# Designing a nanobody against a Myrmicinae galectin

Target galectin: MTVDIGSKFRVGARLFIAGRLKLLPHSFYVNLQKGKAIYPHPVIPLHLNPRFLYGTSAPYVVMNCWNNGVWSHEERHQGHLSWMPGRDFLLTIRCEYEGYTIWLGNKMIGEFKHRLQSSIADTLRISGDVVLYQLSMSYA

Starting nanobody (numbered sequentially along the chain, as is the target): QVQLVESGGGLVQPRGSLRLSCAASGFKLRFGFTSWYRQAPGKEREMVSTINFLIGSTNYSDSVKGRFTISRDNAKNTVYLHMNSLKPEDTAVYYCNAGHFLENPWGQGTQVTVSS

Modelled complex:
Amino acid sequence: MTVDIGSKFRVGARLFIAGRLKLLPHSFYVNLQKGKAIYPHPVIPLHLNPRFLYGTSAPYVVMNCWNNGVWSHEERHQGHLSWMPGRDFLLTIRCEYEGYTIWLGNKMIGEFKHRLQSSIADTLRISGDVVLYQLSMSYA
Amino acid sequence: QVQLVESGGGLVQPRGSLRLSCAASGFKLRFGFTSWYRQAPGKEREMVSTINFLIGSTNYSDSVKGRFTISRDNAKNTVYLHMNSLKPEDTAVYYCNAGHFLENPWGQGTQVTVSS
Repeated sequence: MTVDIGSKFRVGARLFIAGRLKLLPHSFYVNLQKGKAIYPHPVIPLHLNPRFLYGTSAPYVVMNCWNNGVWSHEERHQGHLSWMPGRDFLLTIRCEYEGYTIWLGNKMIGEFKHRLQSSIADTLRISGDVVLYQLSMSYA
Repeated sequence: QVQLVESGGGLVQPRGSLRLSCAASGFKLRFGFTSWYRQAPGKEREMVSTINFLIGSTNYSDSVKGRFTISRDNAKNTVYLHMNSLKPEDTAVYYCNAGHFLENPWGQGTQVTVSS
């Protein structure tokens, strides 16, 4: 899914992603990116990539950004992630002054300091082993 | 197809009560927010009440606080506006609006008329 968000996702914004994991998920990703292109990669201030690997290991989240034809340094978050195959979830990305905070339900599961200005992203792209129910945005 | 349908409007006497319904088809209301707006003849459309299912909050305009209540029935995929202590100035077409993948579909509206 690709959605034009214009200039709406700026400091103070909260992006809510309601969905369900497929029964045997490998991974999905959420991109905050400049433009709708898939390849060659656009500028991507945030690439958020939850990985489940068909249940062969505990879930983890990878975060990075893409600029000038390369991925930057990868950040990983592991721990007790409450993602369950075939179950509903609420994933929230908050645009904070210093970076993005990532929430699963009411639990923060990661953070990613800004490496690129958040205002660069005008497009939201979500792809992978997820069924989306809703996307919402609010401030505060 | 994504659709919102308002119902429950009508003619009512002052201090009377009405319940408006906003039923959604083609998407689920429980994952977003739903708002009631109203538009009186010659006036701009104004917000009346909002329910945000994601953070569990409700909001009301000052003109309706204490008289109107927004609620929902997830099984019926419906949001309600319970209107009490109605006044002639509440006369308007009432519209519901909901979030759907960062778009905001509107219903066609339902007329509420409070006799003077």

All structures and binding effects here are computed rather than measured.

## Candidate 1

What happens when the binder's CDR3 changes glycine 99 to tyrosine and phenylalanine 101 to valine?

Result: Predicted binding is reduced. Neither the starting design nor this candidate docks reliably, so no contacts explain the difference. The starting design remains the running best.

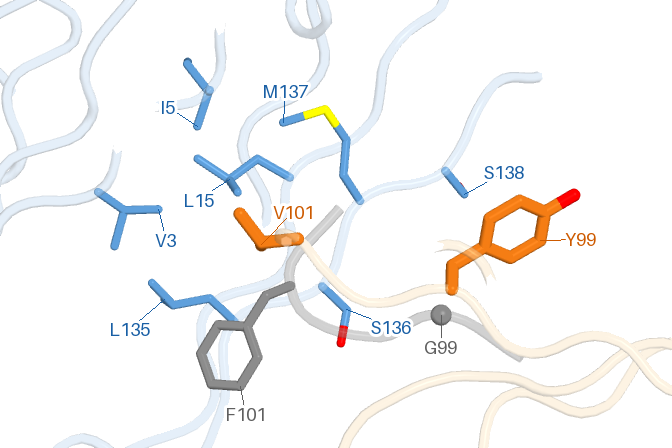
Glycine 99 to tyrosine and phenylalanine 101 to valine near target Leu135 to Ser138, with the old binder laid onto the new pose, old side chains gray, new ones orange and target residues blue. In every panel, a dashed line is a polar contact in that particular model; only those that persist from model to model count as bonds in the text.

## Candidate 2

What follows from changing histidine 100 to phenylalanine and phenylalanine 101 to tryptophan, both in CDR3?

Result: Computed binding goes up. A credible pose appears, with Trp101 lying against target Met1 and Leu132 to Leu135. Its backbone hydrogen-bonds to target Gln134 and to the backbone of Leu135, while Phe100 only grazes those two residues. The broad indole ring may help seat the loop, though neither replacement is tested alone. Both enter the running best.

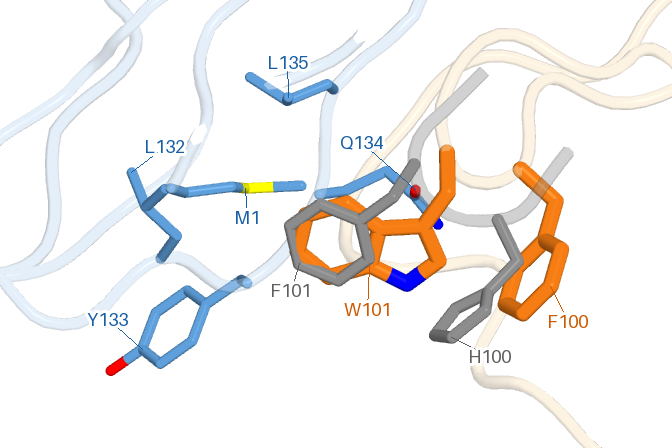
Histidine 100 to phenylalanine and phenylalanine 101 to tryptophan, beside target Met1 and Leu132 to Leu135.

## Candidate 3

How does CDR1 respond to changing phenylalanine 33 to tyrosine?

Result: This is a poorer predicted binder. Phe33 rests on target Phe16, Ser136, Met137 and Ser138, whereas tyrosine leaves the docking uncertain. The added hydroxyl may lack room or a hydrogen-bonding partner on this patch.

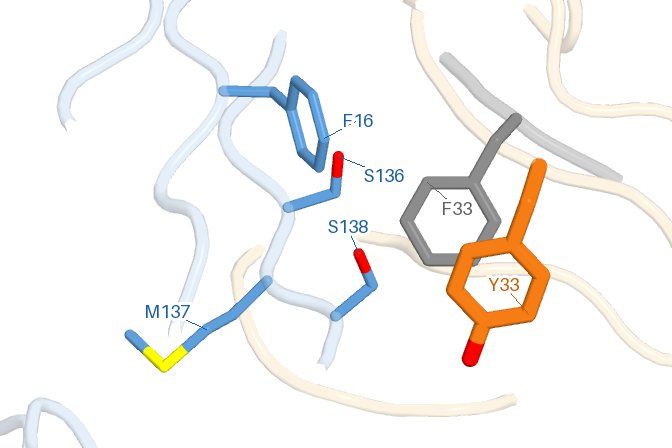
Phenylalanine 33 to tyrosine, beside target Phe16 and Ser136 to Ser138.

## Candidate 4

What is the effect of phenylalanine 31 to lysine in CDR1, with leucine 102 to lysine in CDR3?

Result: The pair is predicted to destabilize the complex greatly. Phe31 lies against target Tyr133 and Gln134, while Leu102 contacts target Val3 and Leu135 to Met137, pairing backbones with Leu135. No dependable pose survives. Burying charges in place of these hydrophobic groups is probably costly, but either replacement could be responsible.

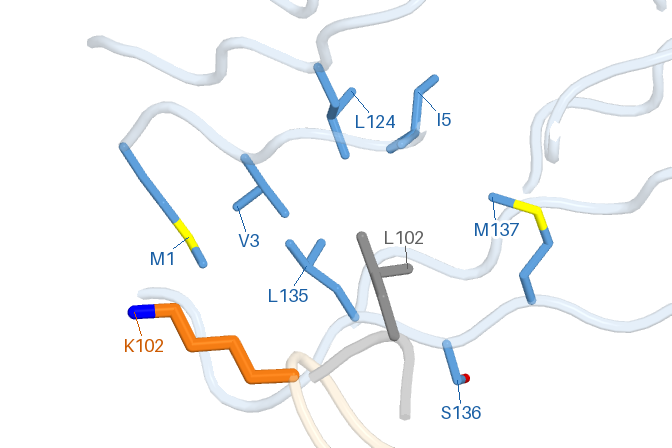
Leucine 102 to lysine near target Val3, Leu135 and Met137, with the variant laid onto the earlier design's pose.

## Candidate 5

How does the binder fare with phenylalanine 31 to isoleucine and glycine 99 to tyrosine?

Result: Computed binding goes down sharply, and the pose becomes uncertain. Isoleucine is hydrophobic but lacks the flat ring that Phe31 sets against target Tyr133 and Gln134. Gly99 just brushes target Gln134 and Ser136, where tyrosine may crowd the interface. The two effects cannot be separated.

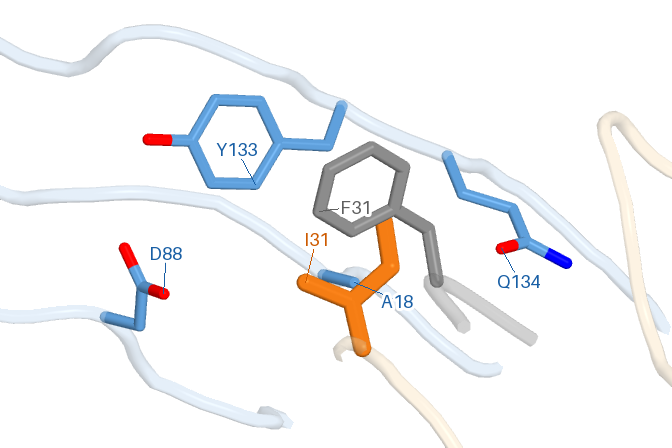
Phenylalanine 31 to isoleucine, near target Tyr133 and Gln134.

## Candidate 6

What comes of phenylalanine 33 to leucine in CDR1 and asparagine 104 to glycine in CDR3?

Result: A much weaker binder is expected, and it has no reliable placement. Leucine may cover target Phe16 and Ser136 to Ser138 less well than the ring does. Asn104 only skims target Met137, although glycine could also loosen the loop.

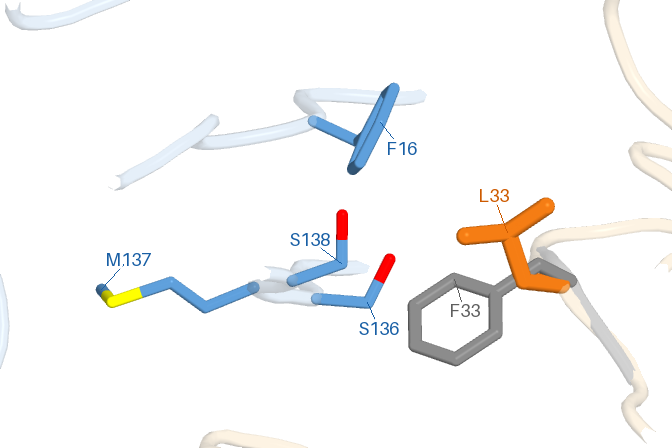
Phenylalanine 33 to leucine near target Phe16 and Ser136 to Ser138, with the variant laid onto the earlier design's pose.

## Candidate 7

What does glycine 99 to leucine do by itself?

Result: Predicted binding is greatly reduced. Glycine's light contact with target Gln134 and Ser136 gives way to uncertain docking. A residue with few contacts can still matter: glycine may provide clearance or a backbone shape that suits this loop.

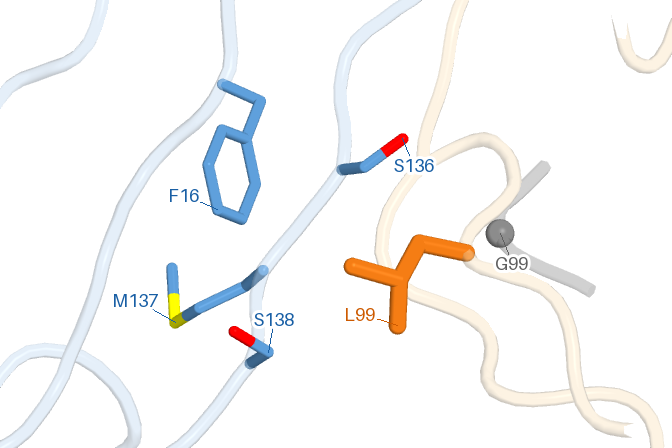
Glycine 99 to leucine, near target Phe16 and Ser136 to Ser138.

## Candidate 8

What happens with phenylalanine 33 to tyrosine and tryptophan 101 to tyrosine together?

Result: This is a far poorer predicted binder. Without a trustworthy pose, neither Phe33's contacts around target Phe16 nor Trp101's along target Leu132 to Leu135 can be recovered. Tyr33 is already unfavorable alone, so the part played by Tyr101 is unclear.

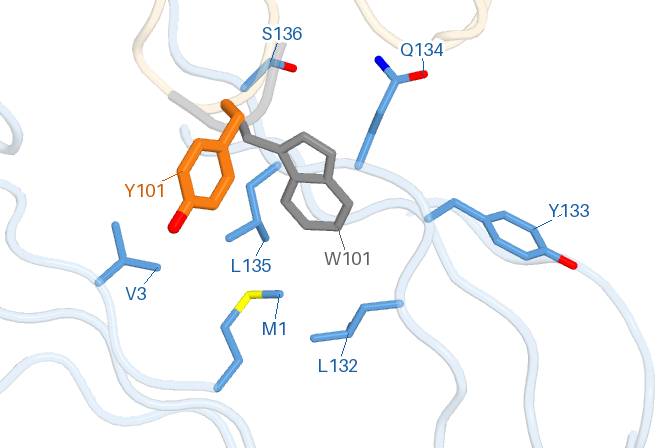
Tryptophan 101 to tyrosine, beside target Met1 and Leu132 to Ser136.

## Candidate 9

How does leucine 102 to phenylalanine affect the complex?

Result: The replacement is predicted to destabilize it severely. Leu102 fits against target Val3 and Leu135 to Met137, but phenylalanine yields no convincing pose. Both are hydrophobic, so shape probably matters: a rigid ring may disturb the backbone pairing with target Leu135.

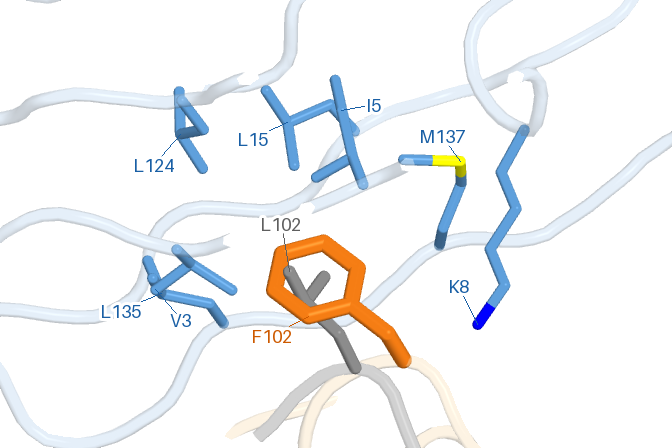
Leucine 102 to phenylalanine, near target Val3, Ile5, Leu135 and Met137.

## Candidate 10

What follows from asparagine 52 to glutamine in CDR2?

Result: Predicted binding is greatly improved. Asn52 hardly reaches target Phe16 and Leu90, whereas Gln52 settles against Leu90. The extra methylene plausibly supplies the reach while keeping the amide. Binder Arg30 also gains a salt bridge with target Asp88. Gln52 joins the running best.

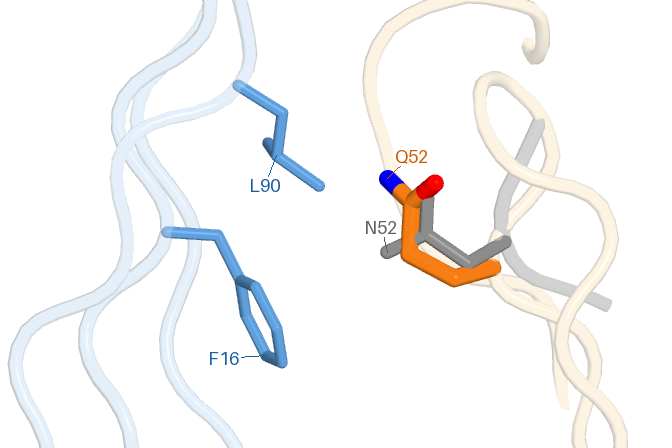
Asparagine 52 to glutamine, beside target Phe16 and Leu90.

## Candidate 11

What is the effect of glycine 32 to threonine and phenylalanine 33 to leucine in CDR1?

Result: Computed binding falls steeply, leaving no clear docking position. Gly32 sits lightly against target Ser136, where threonine's branch may not fit. Leucine again removes the ring from target Phe16 and Ser136 to Ser138, so either replacement could account for the loss.

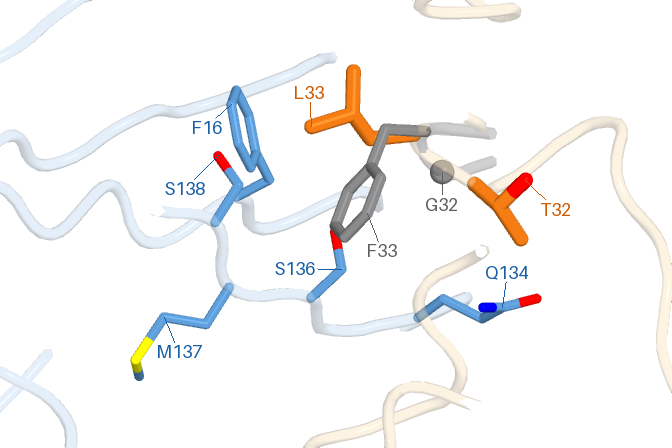
Glycine 32 to threonine and phenylalanine 33 to leucine, near target Phe16 and Ser136 to Ser138.

## Candidate 12

How does glycine 56 to aspartate in CDR2 fare?

Result: The candidate is expected to be a stronger binder. Neither residue makes lasting contact with the target, so the effect is probably indirect, perhaps through loop shape. Binder Leu54 now meets target Ala18, and binder Asn104 hydrogen-bonds to the backbone of target Met137. The salt bridge from binder Arg30 is lost, as is Trp101's contact with target Leu132. Asp56 is carried forward.

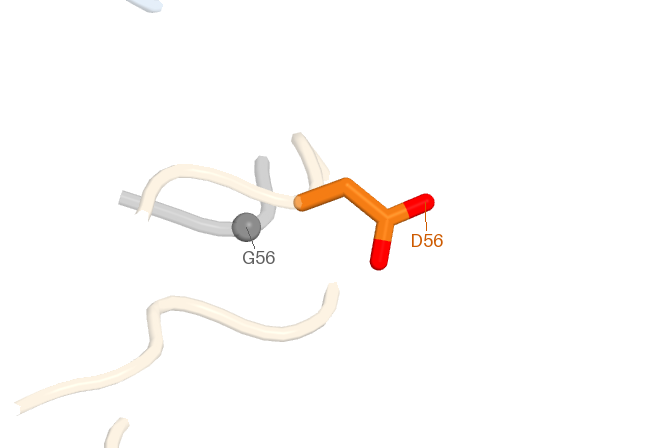
Glycine 56 to aspartate, with no target residue close enough to be drawn.

## Candidate 13

What comes of leucine 54 to isoleucine in CDR2 and tryptophan 101 to arginine in CDR3?

Result: The pair is predicted to stabilize the complex. Position 54 trades target Ala18 for Phe89 and Tyr133, aromatic partners suited to a branched hydrocarbon. Arg101 gives up tryptophan's packing on target Met1 and Tyr133 to Leu135, but keeps the backbone pairing with Leu135 and adds one with Met137.

Binder Phe100 now rests on target Gln134. Binder Leu102 releases target Leu135 and Lys8, gaining contact with Ile5 and a backbone hydrogen bond to Tyr139. CDR3 seems to reseat along the target strand, though neither replacement can take sole credit. Both enter the running best.

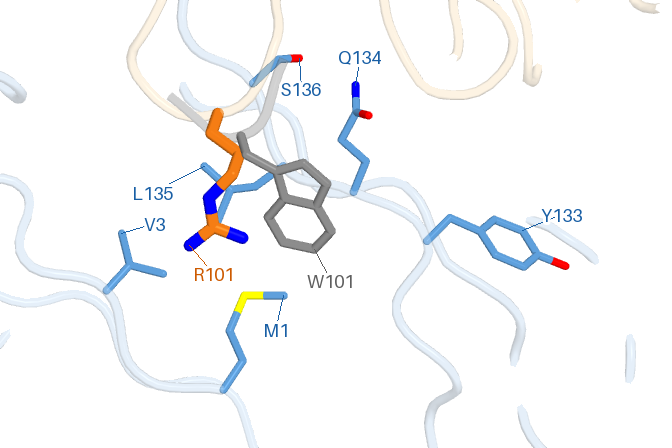
Tryptophan 101 to arginine, near target Met1, Val3 and Tyr133 to Ser136.

## Candidate 14

What happens with phenylalanine 31 to leucine and arginine 101 to serine?

Result: Predicted binding is sharply reduced, and the pose is no longer dependable. Leucine removes the ring lying against target Tyr133 and Gln134. Serine could in principle keep Arg101's backbone bonds to target Leu135 and Met137, but may support that loop shape less well. The cause remains unresolved.

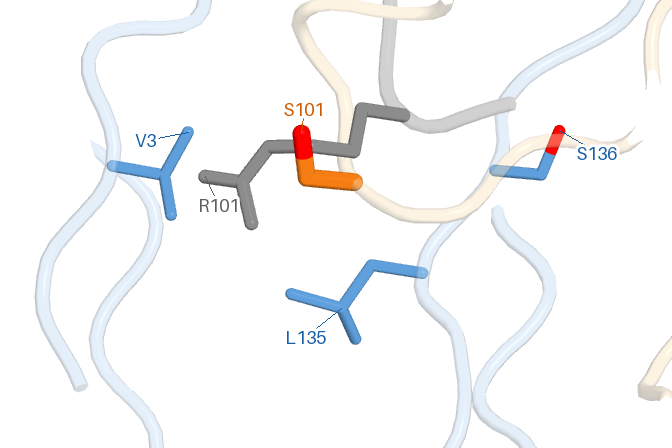
Arginine 101 to serine, near target Val3, Leu135 and Ser136.

## Candidate 15

How does CDR3 respond to glycine 99 to leucine with leucine 102 to tyrosine?

Result: This is a much poorer predicted binder. Gly99's backbone bond to target Gln134 disappears, and Leu99 presses on target Phe16 and Ser136 to Ser138, the patch used by binder Phe33. Tyr102 keeps target Met137 but loses Ile5 and the bond to Tyr139.

Binder Phe33, Gln52 and Ile54 lose target Ser136, Phe16 and Tyr133, respectively. The new bulk appears to displace existing contacts.

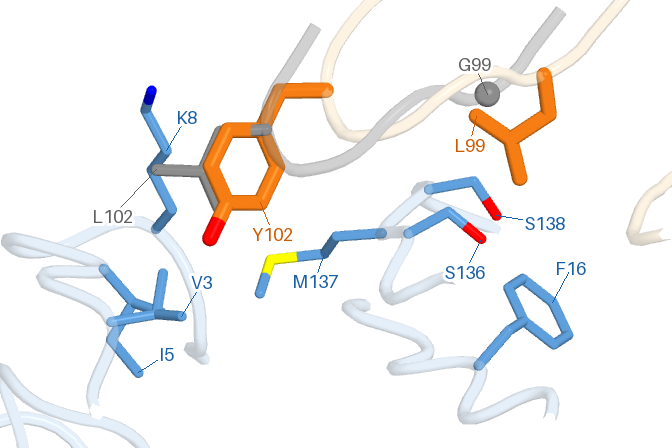
Glycine 99 to leucine and leucine 102 to tyrosine, near target Ile5, Phe16 and Ser136 to Ser138.

## Candidate 16

What does phenylalanine 33 to leucine do alone?

Result: Computed binding goes down heavily. Phe33's seat on target Phe16 and Ser136 to Ser138 gives way to uncertain docking. This replacement is enough by itself to cause a large loss, suggesting that the patch needs a flat ring as well as hydrophobicity.

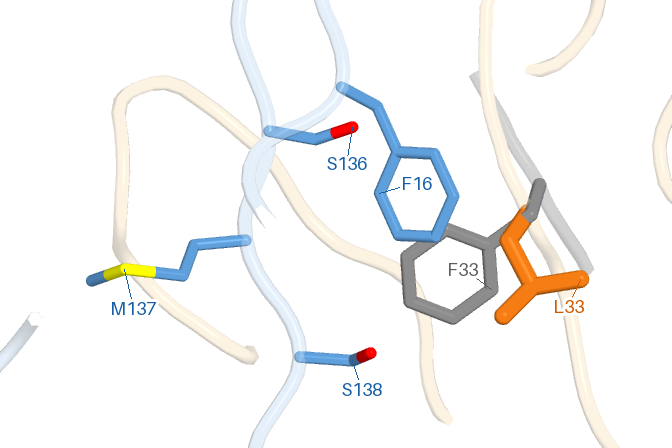
Phenylalanine 33 to leucine, beside target Phe16 and Ser136 to Ser138.

## What this target wants from a binder

The best design is candidate 13: QVQLVESGGGLVQPRGSLRLSCAASGFKLRFGFTSWYRQAPGKEREMVSTIQFIIDSTNYSDSVKGRFTISRDNAKNTVYLHMNSLKPEDTAVYYCNAGFRLENPWGQGTQVTVSS

It carries Gln52, Ile54, Asp56, Phe100 and Arg101, has a confidently modelled interface, and is a far better predicted binder than the start.

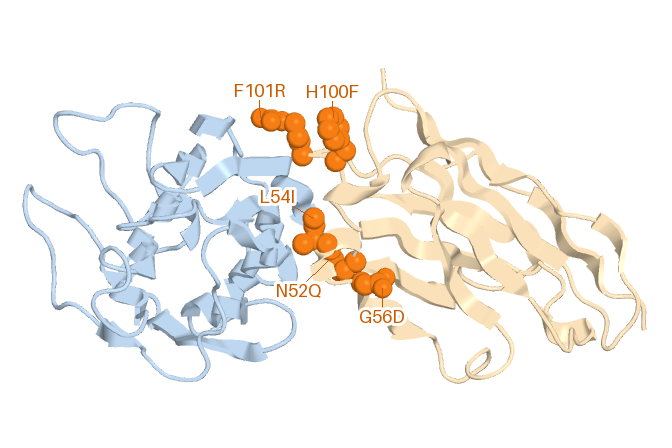
The whole final complex, with the target pale blue, the binder pale orange and side chains that differ from the start as orange spheres.

The predictions favor a CDR3 that hydrogen-bonds along target Gln134 to Tyr139, largely through backbone atoms. That means glycine at binder position 99, Arg101 pairing with target Leu135 and Met137, and leucine at 102 against target Ile5 and Met137. Binder Phe100 and Asn104 add contacts at either end.

In CDR1, they favor phenylalanine at 33 over target Phe16 and Ser136 to Ser138. Phe31 against target Tyr133 and Gln134 also seems worth keeping, though it is never replaced alone.

In CDR2, they favor glutamine's reach at 52 toward target Phe16 and Leu90, and aspartate at 56, away from the target. Binder Ile54 covers target Phe89 and Tyr133, Ile55 meets target Leu90 and Gly105, and Ser57 hydrogen-bonds to target Asn106.

The predictions argue most clearly against bulky side chains at binder position 99, an aromatic ring at 102, and either tyrosine or leucine at 33.